# Fitting a helical minibinder to a GTP pyrophosphokinase

A tyrosine sits in the middle of this binding site, on a helix of a GTP pyrophosphokinase from Bacillaceae. Greasy side chains lie beside it, with loops and charged residues farther out. The binder is a 67-residue miniprotein of three helices.

Target sequence: MEMVEKAIEFAAKAHEGQYRKASDLPYIVHPYAVAMMLLKEGCRKEVVAAALLHDTVEDTAVTNEEIKAEFGSNVARIVEACTEPPKNVRWEGRKQHTIERLKTAEEEICMLICADKLHNLKTIHEELRKSGESVWNAFSRGKEKQEWYYRKIAETIALHHSFPLLEQLQSEIKQVFGVIRT

Starting binder: NDDDDDDDELVKAFKGMEGASESEKLLFILKASYRQAIRFQRASKNGGDSADDLFARIVAFLRALRQ

Modelled complex:
């Protein structure tokens, strides 16, 4: 209880004033949704806390050392595993780095990344229904590279893991991007 | 007003969860915190009121659950 409640507050402070792409919703809606998905899947409290914090190092002034001091080394390790290279690295390099790490990532990290991508894709899907293909204007690389990334994440996780969130992500990919012909 | 009534009902509902599992209590707290974030967005759009800080609203709500 205490660890997760602390993470709820910490993440809300860290993301204060940030908003989701293409909406007026506070950014914190995203970590809260991801954490709920993982809790519903029976993940332990450290994974749920890491989900609440997973974008704090990437998108705020929070450091992994601060996460370690406040939540311990295991939470900090999981957050680090979900953190992309700095934004001065090109988009393609950052995404390929994530895919490479996923090849050997433990199940809990794969579940967190899967829940993260599932929430983002569900948001895109809802915006696609409301506004059509213009939703893709919010992404610097457009629909085709987003599709590549989502499919590559799911494919890479599926090489070594199987869990309900992966099936949900695969289903959502089919609904948003269609079925691959093979 | 309606927001205050909903928060009071949530606090009452949580206090009635003494026999619930840790996971059930955590899910309740997460859902409630998510709802606070959604409501803040709606309150900010009204434009006529000084909106409370979302962080302060979440902290106050979580502390009410502990009392």
């Amino acid at each position: 209880m205490e660890m997760v409640e602390k993470a709820i507050e910490f993440a809300a402070k860290a993301h204060e004033g940030q908003y989701r792409k293409a909406s007026d919703l506070p950014y914190i809606v995203h970590p809260y949704a991801v954490a709920m998905m993982l809790l519903k899947e029976g993940c332990r409290k450290e994974v749920v806390a890491a989900a609440l914090l997973h974008d704090t190092v990437e998108d705020t002034a929070v450091t992994n050392e601060e996460i370690k001091a406040e939540f311990g080394s295991n939470v900090a390790r999981i957050v680090e595993a979900c953190t992309e290279p700095p934004k001065n690295v090109r988009w393609e390099g950052r995404k390929q780095h994530t895919i490479e790490r996923l090849k050997t990532a433990e199940e809990e990290i794969c579940m967190l990344i899967c829940a993260d991508k599932l929430h983002n894709l569900k948001t895109i899907h809802e915006e696609l229904r409301k506004s059509g293909e213009s939703v893709w204007n919010a992404f610097s690389r457009g629909k085709e590279k987003q599709e590549w990334y989502y499919r590559k994440i799911a494919e890479t996780i599926a090489l070594h893991h199987s869990f309900p969130l992966l099936e949900q992500l695969q289903s959502e990919i089919k609904q948003v991007f269609g079925v691959i012909r093979t | 007003n309606d927001d205050d009534d909903d928060d009071d009902e949530l606090v009452k509902a949580f206090k009635g969860m003494e026999g619930a599992s840790e996971s059930e209590k955590l899910l309740f707290i997460l859902k409630a915190s998510y709802r606070q974030a959604i409501r803040f967005q709606r309150a900010s759009k009204n434009g006529g009121d000084s909106a409370d800080d979302l962080f302060a609203r979440i902290v106050a709500f979580l502390r009410a659950l502990r009392q």

Every structure and outcome described here is a computational prediction rather than a measurement. A script chooses the mutations, always in the binder, and each design is compared with the baseline, the best design so far.

## The target's first helix and the hollow beside it

The first design has leucine in place of Lys25, valine in place of Ile29, threonine in place of Ser33 and glutamine in place of Arg66. It ranks worse, and the binder sits differently. Positions 25 and 29 let go of the target's Met1, and Thr33 only grazes its Tyr32. Arg66 formed salt bridges with target Glu5 and Glu9, whereas neutral Gln66 hydrogen-bonds to the backbone of target Asp24, across the site. Weaker anchoring along the target's first helix may allow the shift.

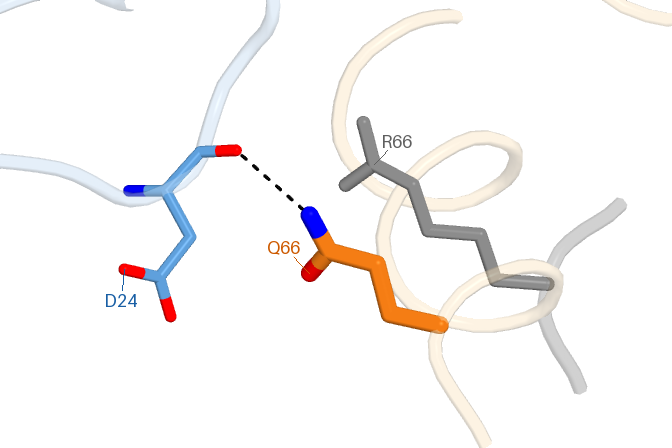
Glutamine in place of Arg66 near target Asp24, with the old binder laid onto the new pose; the old side chain is gray, the new one orange and the target's residues blue. Each close-up shows one of several predicted models, with close polar atoms joined by dashes; some don't hold up in repeat predictions, and the text doesn't count them.

Next come arginine in place of Leu30, tyrosine in place of Phe40, asparagine in place of Asp53 and valine in place of Leu54. This design ranks far worse and cannot be placed reliably on the target. Leu30 normally nestles among target Ile8, Ala35, Met36 and Leu52, while Leu54 touches target Pro26. Burying a charge in that greasy hollow is the likeliest problem, as positions 40 and 53 make little or no contact.

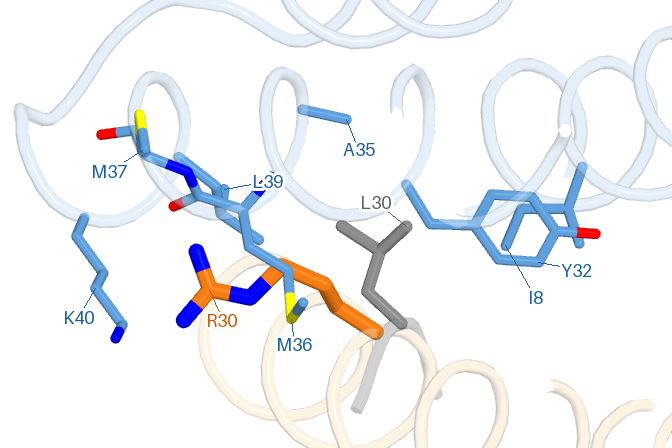
Arginine in place of Leu30, laid onto the baseline pose near target Ile8, Ala35 and Met36.

## The surface around target Tyr32

With leucine in place of Glu22, arginine in place of Tyr34, histidine in place of Lys45 and methionine in place of Leu62, the design ranks far worse. No dependable binding mode emerges. In the baseline, Tyr34 covers target Val29, Tyr32 and Met36, Glu22 hydrogen-bonds to the backbone of target Met1, Lys45 pairs with target Asp24, and Leu62 meets target Ile8 and Glu9. The center and both edges change together, so no single cause stands out.

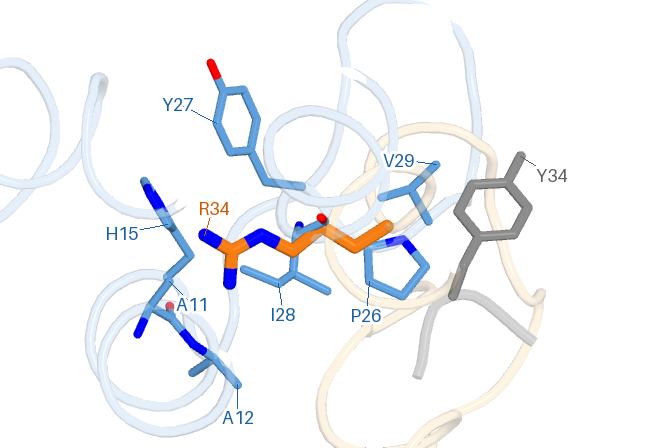
Arginine in place of Tyr34, laid onto the baseline pose near target Pro26, Ile28 and Val29.

Glutamate in place of both Tyr34 and Arg66 ranks worse. Glu34 still touches target Tyr32 and Met36 but misses Val29. Glu66 trades the salt bridges for a negative charge close to target Glu5, and the binder's Ile29 and Ile38 each give up a contact. Reduced nonpolar coverage and charge repulsion probably both contribute.

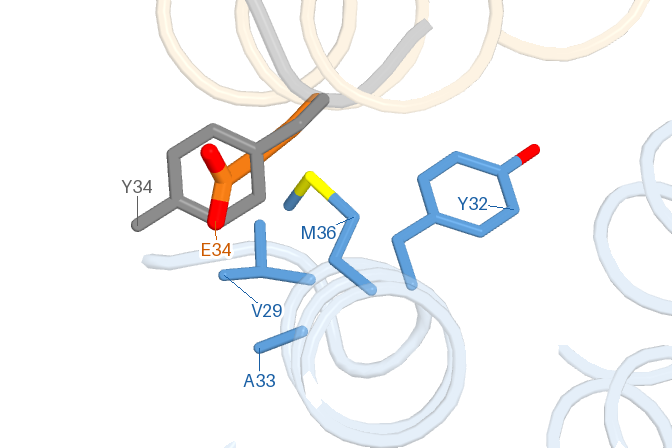
Glutamate in place of Tyr34, with target Val29, Tyr32, Ala33 and Met36.

Another design combines lysine in place of Glu22, serine in place of Tyr34, glutamate in place of Lys45 and tryptophan in place of Phe55. It ranks far worse, leaving the pose uncertain. Serine is too small to cover what Tyr34 covered, and Glu45 would face the like charge of target Asp24. Tryptophan might also crowd target Glu9, Ala12 and Lys13, where Phe55 rested.

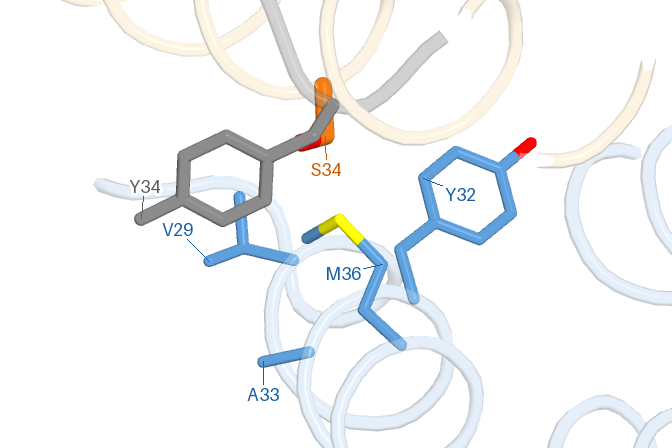
Serine in place of Tyr34, laid onto the baseline pose near target Val29, Tyr32 and Met36.

## Along the target's helices and into its loop

Phenylalanine in place of Leu27, together with tyrosine in place of Phe55, ranks better and becomes the baseline. Phe27 meets the same target residues as the leucine did, Met36, Leu39 and Lys40, perhaps covering them more fully with its ring. Tyr55 keeps target Ala12 and Lys13 but leaves Glu9, and the binder's Lys45 loses its salt bridge. The contacts do not clearly account for the gain.

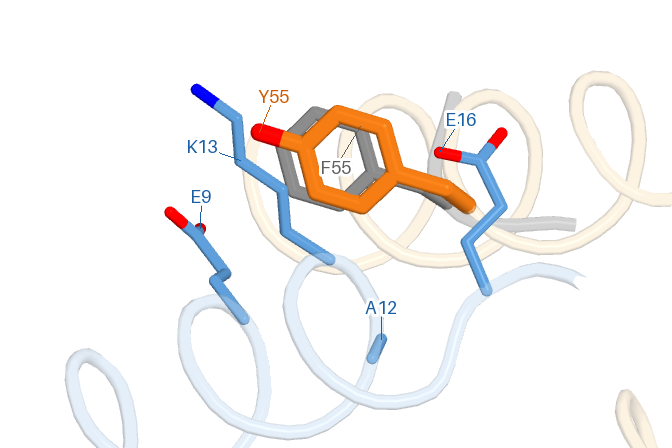
Tyrosine in place of Phe55, with target Glu9, Ala12, Lys13 and Glu16.

The following design adds alanine in place of Glu9, arginine in place of Lys15, histidine in place of Gln41 and alanine in place of Leu62. It ranks better, and all four mutations carry forward. Binder positions 9 and 15 stay off the target. His41 preserves a hydrogen bond to the backbone of target Asp24 and lies against Leu25 and Pro26, while Ala62 still reaches target Ile8 and Glu9.

Elsewhere, the binder's Phe14, Ile29 and Leu54 pick up target Met1, Ile8 and Tyr19, respectively. Tyr55 leaves target Lys13 and now hydrogen-bonds to the backbone of target His15, Gln18, Tyr27 and Ile28. A smaller residue at 62 may let the helices settle differently, although its effect is not isolated.

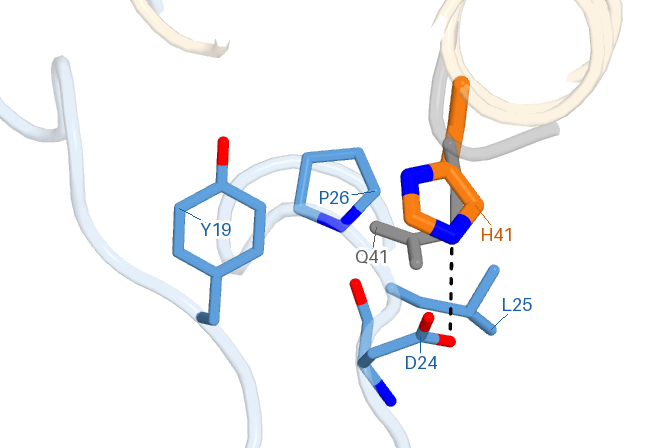
Histidine in place of Gln41, with target Tyr19, Asp24, Leu25 and Pro26.

With phenylalanine in place of Glu22 and proline in place of Leu30, the design ranks far worse and finds no convincing position. Phenylalanine lacks the polar side chain of Glu22, which hydrogen-bonded to target Met1. Proline tends to break helices, and here it replaces the leucine that fills the hollow, a contact that now extends to target Leu39.

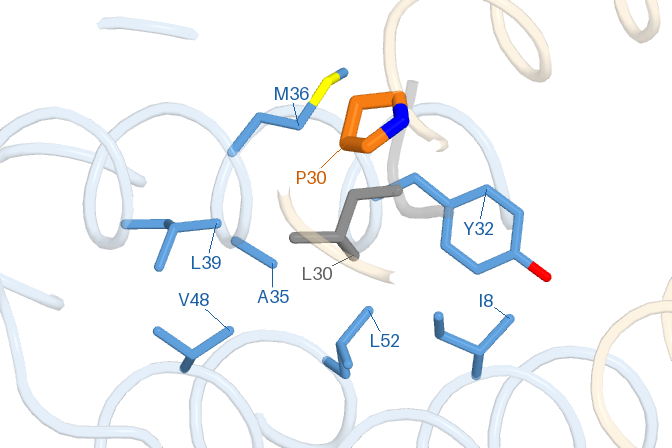
Proline in place of Leu30, laid onto the baseline pose near target Ile8, Met36, Leu39 and Leu52.

Arginine in place of Lys45, valine in place of Leu54, phenylalanine in place of Tyr55 and leucine in place of Ala62 together rank worse. Arg45 pairs with target Asp24, as the baseline's lysine does, but the shorter Val54 loses target Tyr19 and Pro26. Phe55 lacks the hydrogen-bonding hydroxyl and rests on target Ala12, Lys13 and Glu16. Leu62 keeps the alanine's partners, yet the recent contacts of binder Phe14 and Ile29 disappear, consistent with added bulk undoing the new fit.

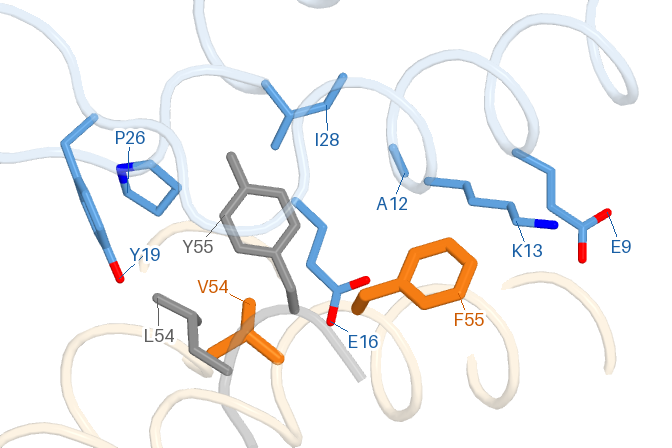
Phenylalanine in place of Tyr55 and valine in place of Leu54, with target Ala12, Lys13, Glu16, Tyr19 and Pro26.

## Between target Ile8 and Met36

This design carries glutamate in place of Phe27, aspartate in place of Leu30, tyrosine in place of Ala51 and isoleucine in place of Arg66. It ranks far worse, with no trustworthy pose. Acids would now face the nonpolar patch around target Met36 and Leu39, where shedding their water is costly. Isoleucine also cannot replace the salt bridge from Arg66 to target Glu9.

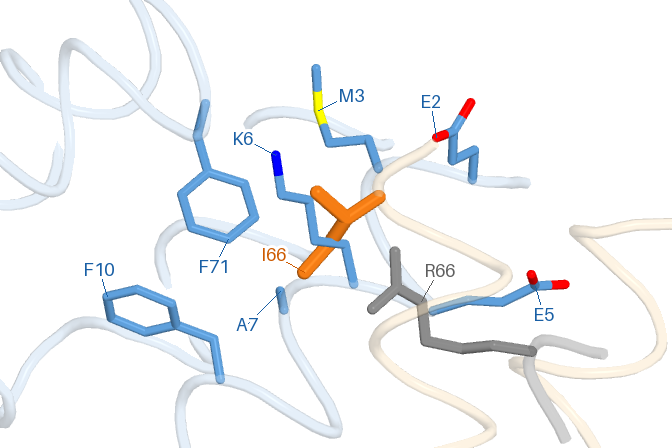
Isoleucine in place of Arg66, laid onto the baseline pose near target Glu2, Glu5 and Lys6.

Now the binder receives tyrosine in place of Phe14, isoleucine in place of Leu30, glutamate in place of Ile58 and alanine in place of Val59. The result ranks far worse. Tyr14 still touches target Met1. Ile30 contacts target Ile8, Tyr32 and Met36 but misses Ala35, Leu39 and Leu52, suggesting that the hollow selects for shape as well as greasiness. Glu58 abandons target Pro26 and Ile28 for Ala12, and Ala59 loses target Ala12 and Lys13, so the third helix may share the blame.

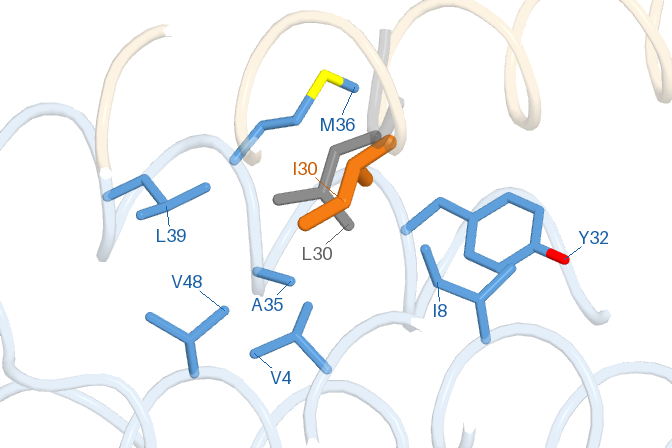
Isoleucine in place of Leu30, with target Ile8, Tyr32, Ala35, Met36 and Leu39.

Tyrosine in place of Phe27 and histidine in place of Leu30 give a design that ranks far worse and has no reliable placement. Both bring polar groups to positions that lay against target Met36 and Leu39. Histidine's rigid, polar ring seems especially ill suited to the hollow.

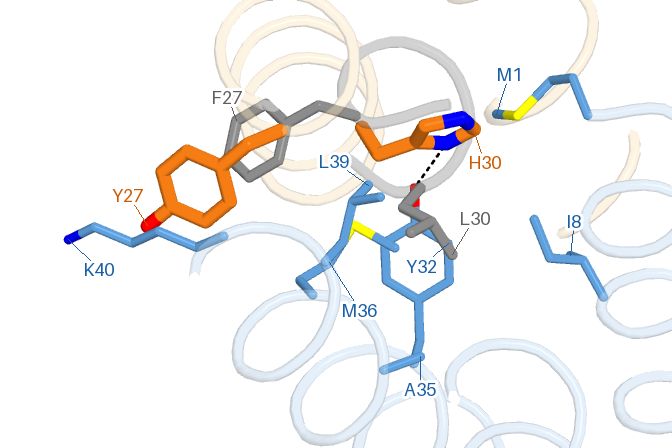
Histidine in place of Leu30 and tyrosine in place of Phe27, with target Ile8, Met36, Leu39 and Lys40.

With valine in place of Asp7 and methionine in place of Ser33, the ranking stays about the same, and the baseline stands. Val7 is off the interface. Met33 retains target Tyr32 and stretches to Ile8, but the binder's Leu26 and Leu30 lose target Leu39. Gains and losses appear to cancel.

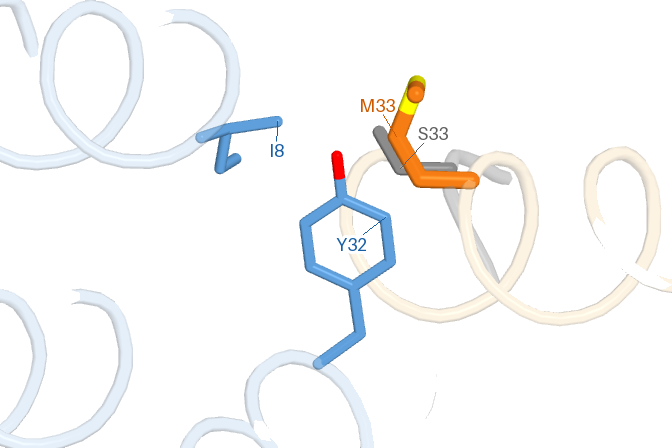
Methionine in place of Ser33, with target Ile8 and Tyr32.

Pairing tyrosine in place of Leu30 with phenylalanine in place of Tyr55 ranks far worse. The binder's position becomes uncertain. Phe55 gives up the backbone hydrogen bonds, but an earlier design with that mutation still held a pose, so suspicion falls on the bulky Tyr30 in the hollow.

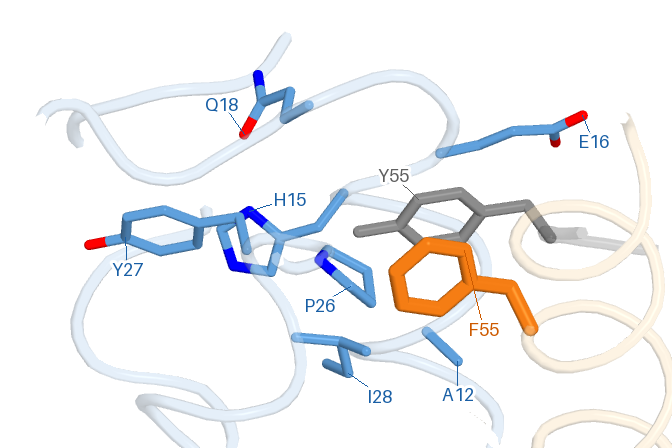
Phenylalanine in place of Tyr55, laid onto the baseline pose near target His15, Gln18, Tyr27 and Ile28.

Tyrosine in place of Leu30 appears again, with asparagine in place of Lys45, valine in place of Leu54 and isoleucine in place of Ala62. This too ranks far worse, without a credible pose. Besides the likely crowding of the hollow, it removes the charge facing target Asp24, shortens the side chain at target Pro26 and adds bulk beside target Ile8.

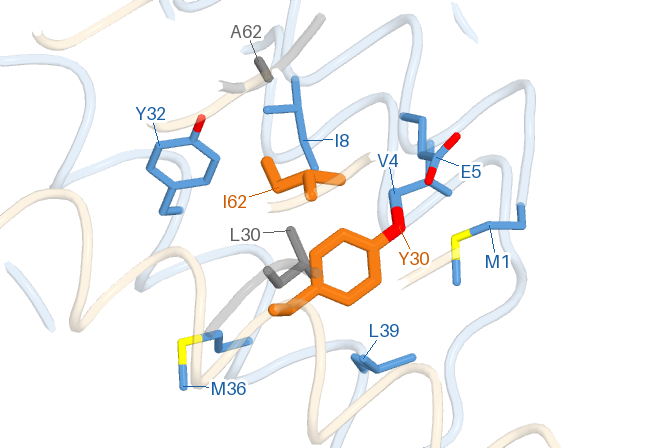
Tyrosine in place of Leu30 and isoleucine in place of Ala62, with target Glu5, Ile8, Tyr32 and Met36.

The next design has histidine in place of Phe14, valine in place of Tyr34, methionine in place of Ile58 and arginine in place of Ala62. It ranks far worse. His14 releases target Met1, Val34 keeps only target Tyr32, and Met58 slips off target Pro26 and Ile28. Arg62 gains a salt bridge with target Glu5 but loses Ile8. The new charge pair apparently cannot repay so much lost nonpolar contact.

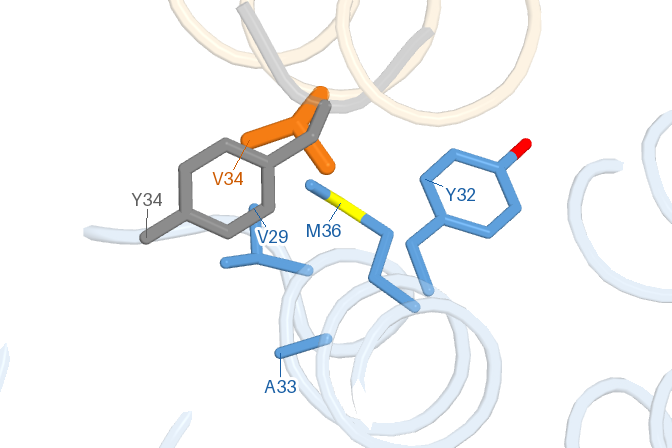
Valine in place of Tyr34, with target Val29, Tyr32, Ala33 and Met36.

## The target loop around Tyr19

Glutamate in place of Asp8, isoleucine in place of Asp49, lysine in place of Ala51 and phenylalanine in place of Tyr55 yield a design that ranks better and takes over as the baseline. Binder positions 8 and 49 make no lasting contact, and Lys51, like the alanine, merely brushes target Tyr19. Phe55 forfeits the hydrogen bonds and lies against target Glu16, Gly17 and Tyr19. These contacts do not explain the improvement. A less negative binder might suit the acidic residues of the site.

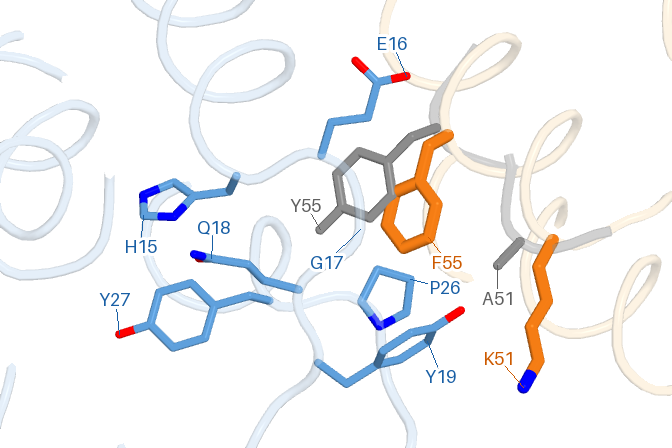
Phenylalanine in place of Tyr55 and lysine in place of Ala51, with target Glu16, Gly17 and Tyr19.

With threonine in place of Ser23 and tyrosine in place of Phe55, the design ranks about level with the baseline, which is kept. Thr23 skims target Leu39 just as serine did. Tyr55 restores its backbone hydrogen bonds, while the binder's Phe27 loses target Met36. The hydroxyl seems optional, perhaps because its bonds only repay the cost of taking it out of water.

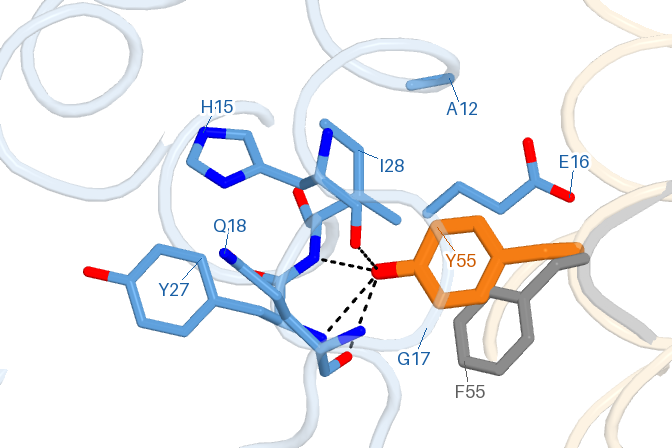
Tyrosine in place of Phe55, with target His15, Gln18, Tyr27 and Ile28.

## What the target wants from a binder

The best design retains the mutations to Glu8, Ala9, Arg15, Phe27, His41, Ile49, Lys51 and Ala62, with position 55 back at phenylalanine. It ranks far better than the start, and its interface is predicted with confidence.

Final binder: NDDDDDDEALVKAFRGMEGASESEKLFFILKASYRQAIRFHRASKNGGISKDDLFARIVAFARALRQ

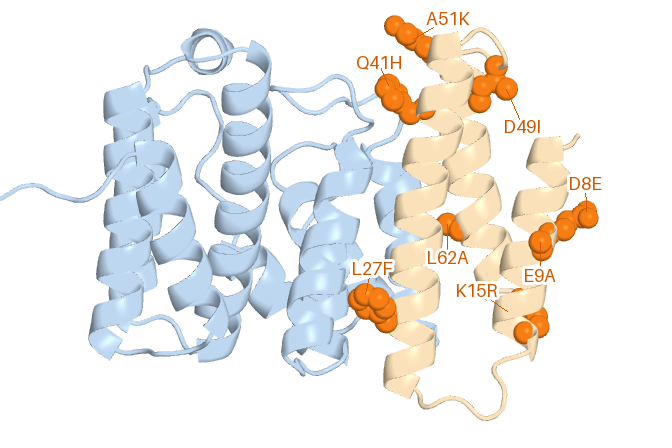
The final complex, with the target in pale blue, the binder in pale orange and the side chains that differ from the start as orange spheres.

The predictions favor a nonpolar center on the binder's second helix. Leu30 fills the hollow formed by target Ile8, Ala35, Met36 and Leu52. Every design that replaces it ranks far worse, though always alongside other mutations. Tyr34 spreads a broad ring over target Val29, Tyr32 and Met36, and Phe27 covers target Met36 and Leu39.

On the third helix, they favor Leu54 and Ile58 against target Pro26, either phenylalanine or tyrosine at 55 by the loop, and a small residue at 62. At the edges, the binder's Phe14 and Glu22 hold target Met1, and His41 lies against target Leu25 and Pro26. Positive side chains meet the target's acids: Lys45 at Asp24, and Arg63 and Arg66 at Glu9.

The changes that the predictions suggest avoiding are charge, proline or a different shape at position 30, small or charged residues at 34, and acids facing target Glu5 or Asp24. Extra hydrogen bonds and salt bridges do not by themselves secure a better ranking, especially when they come at the cost of nonpolar fit.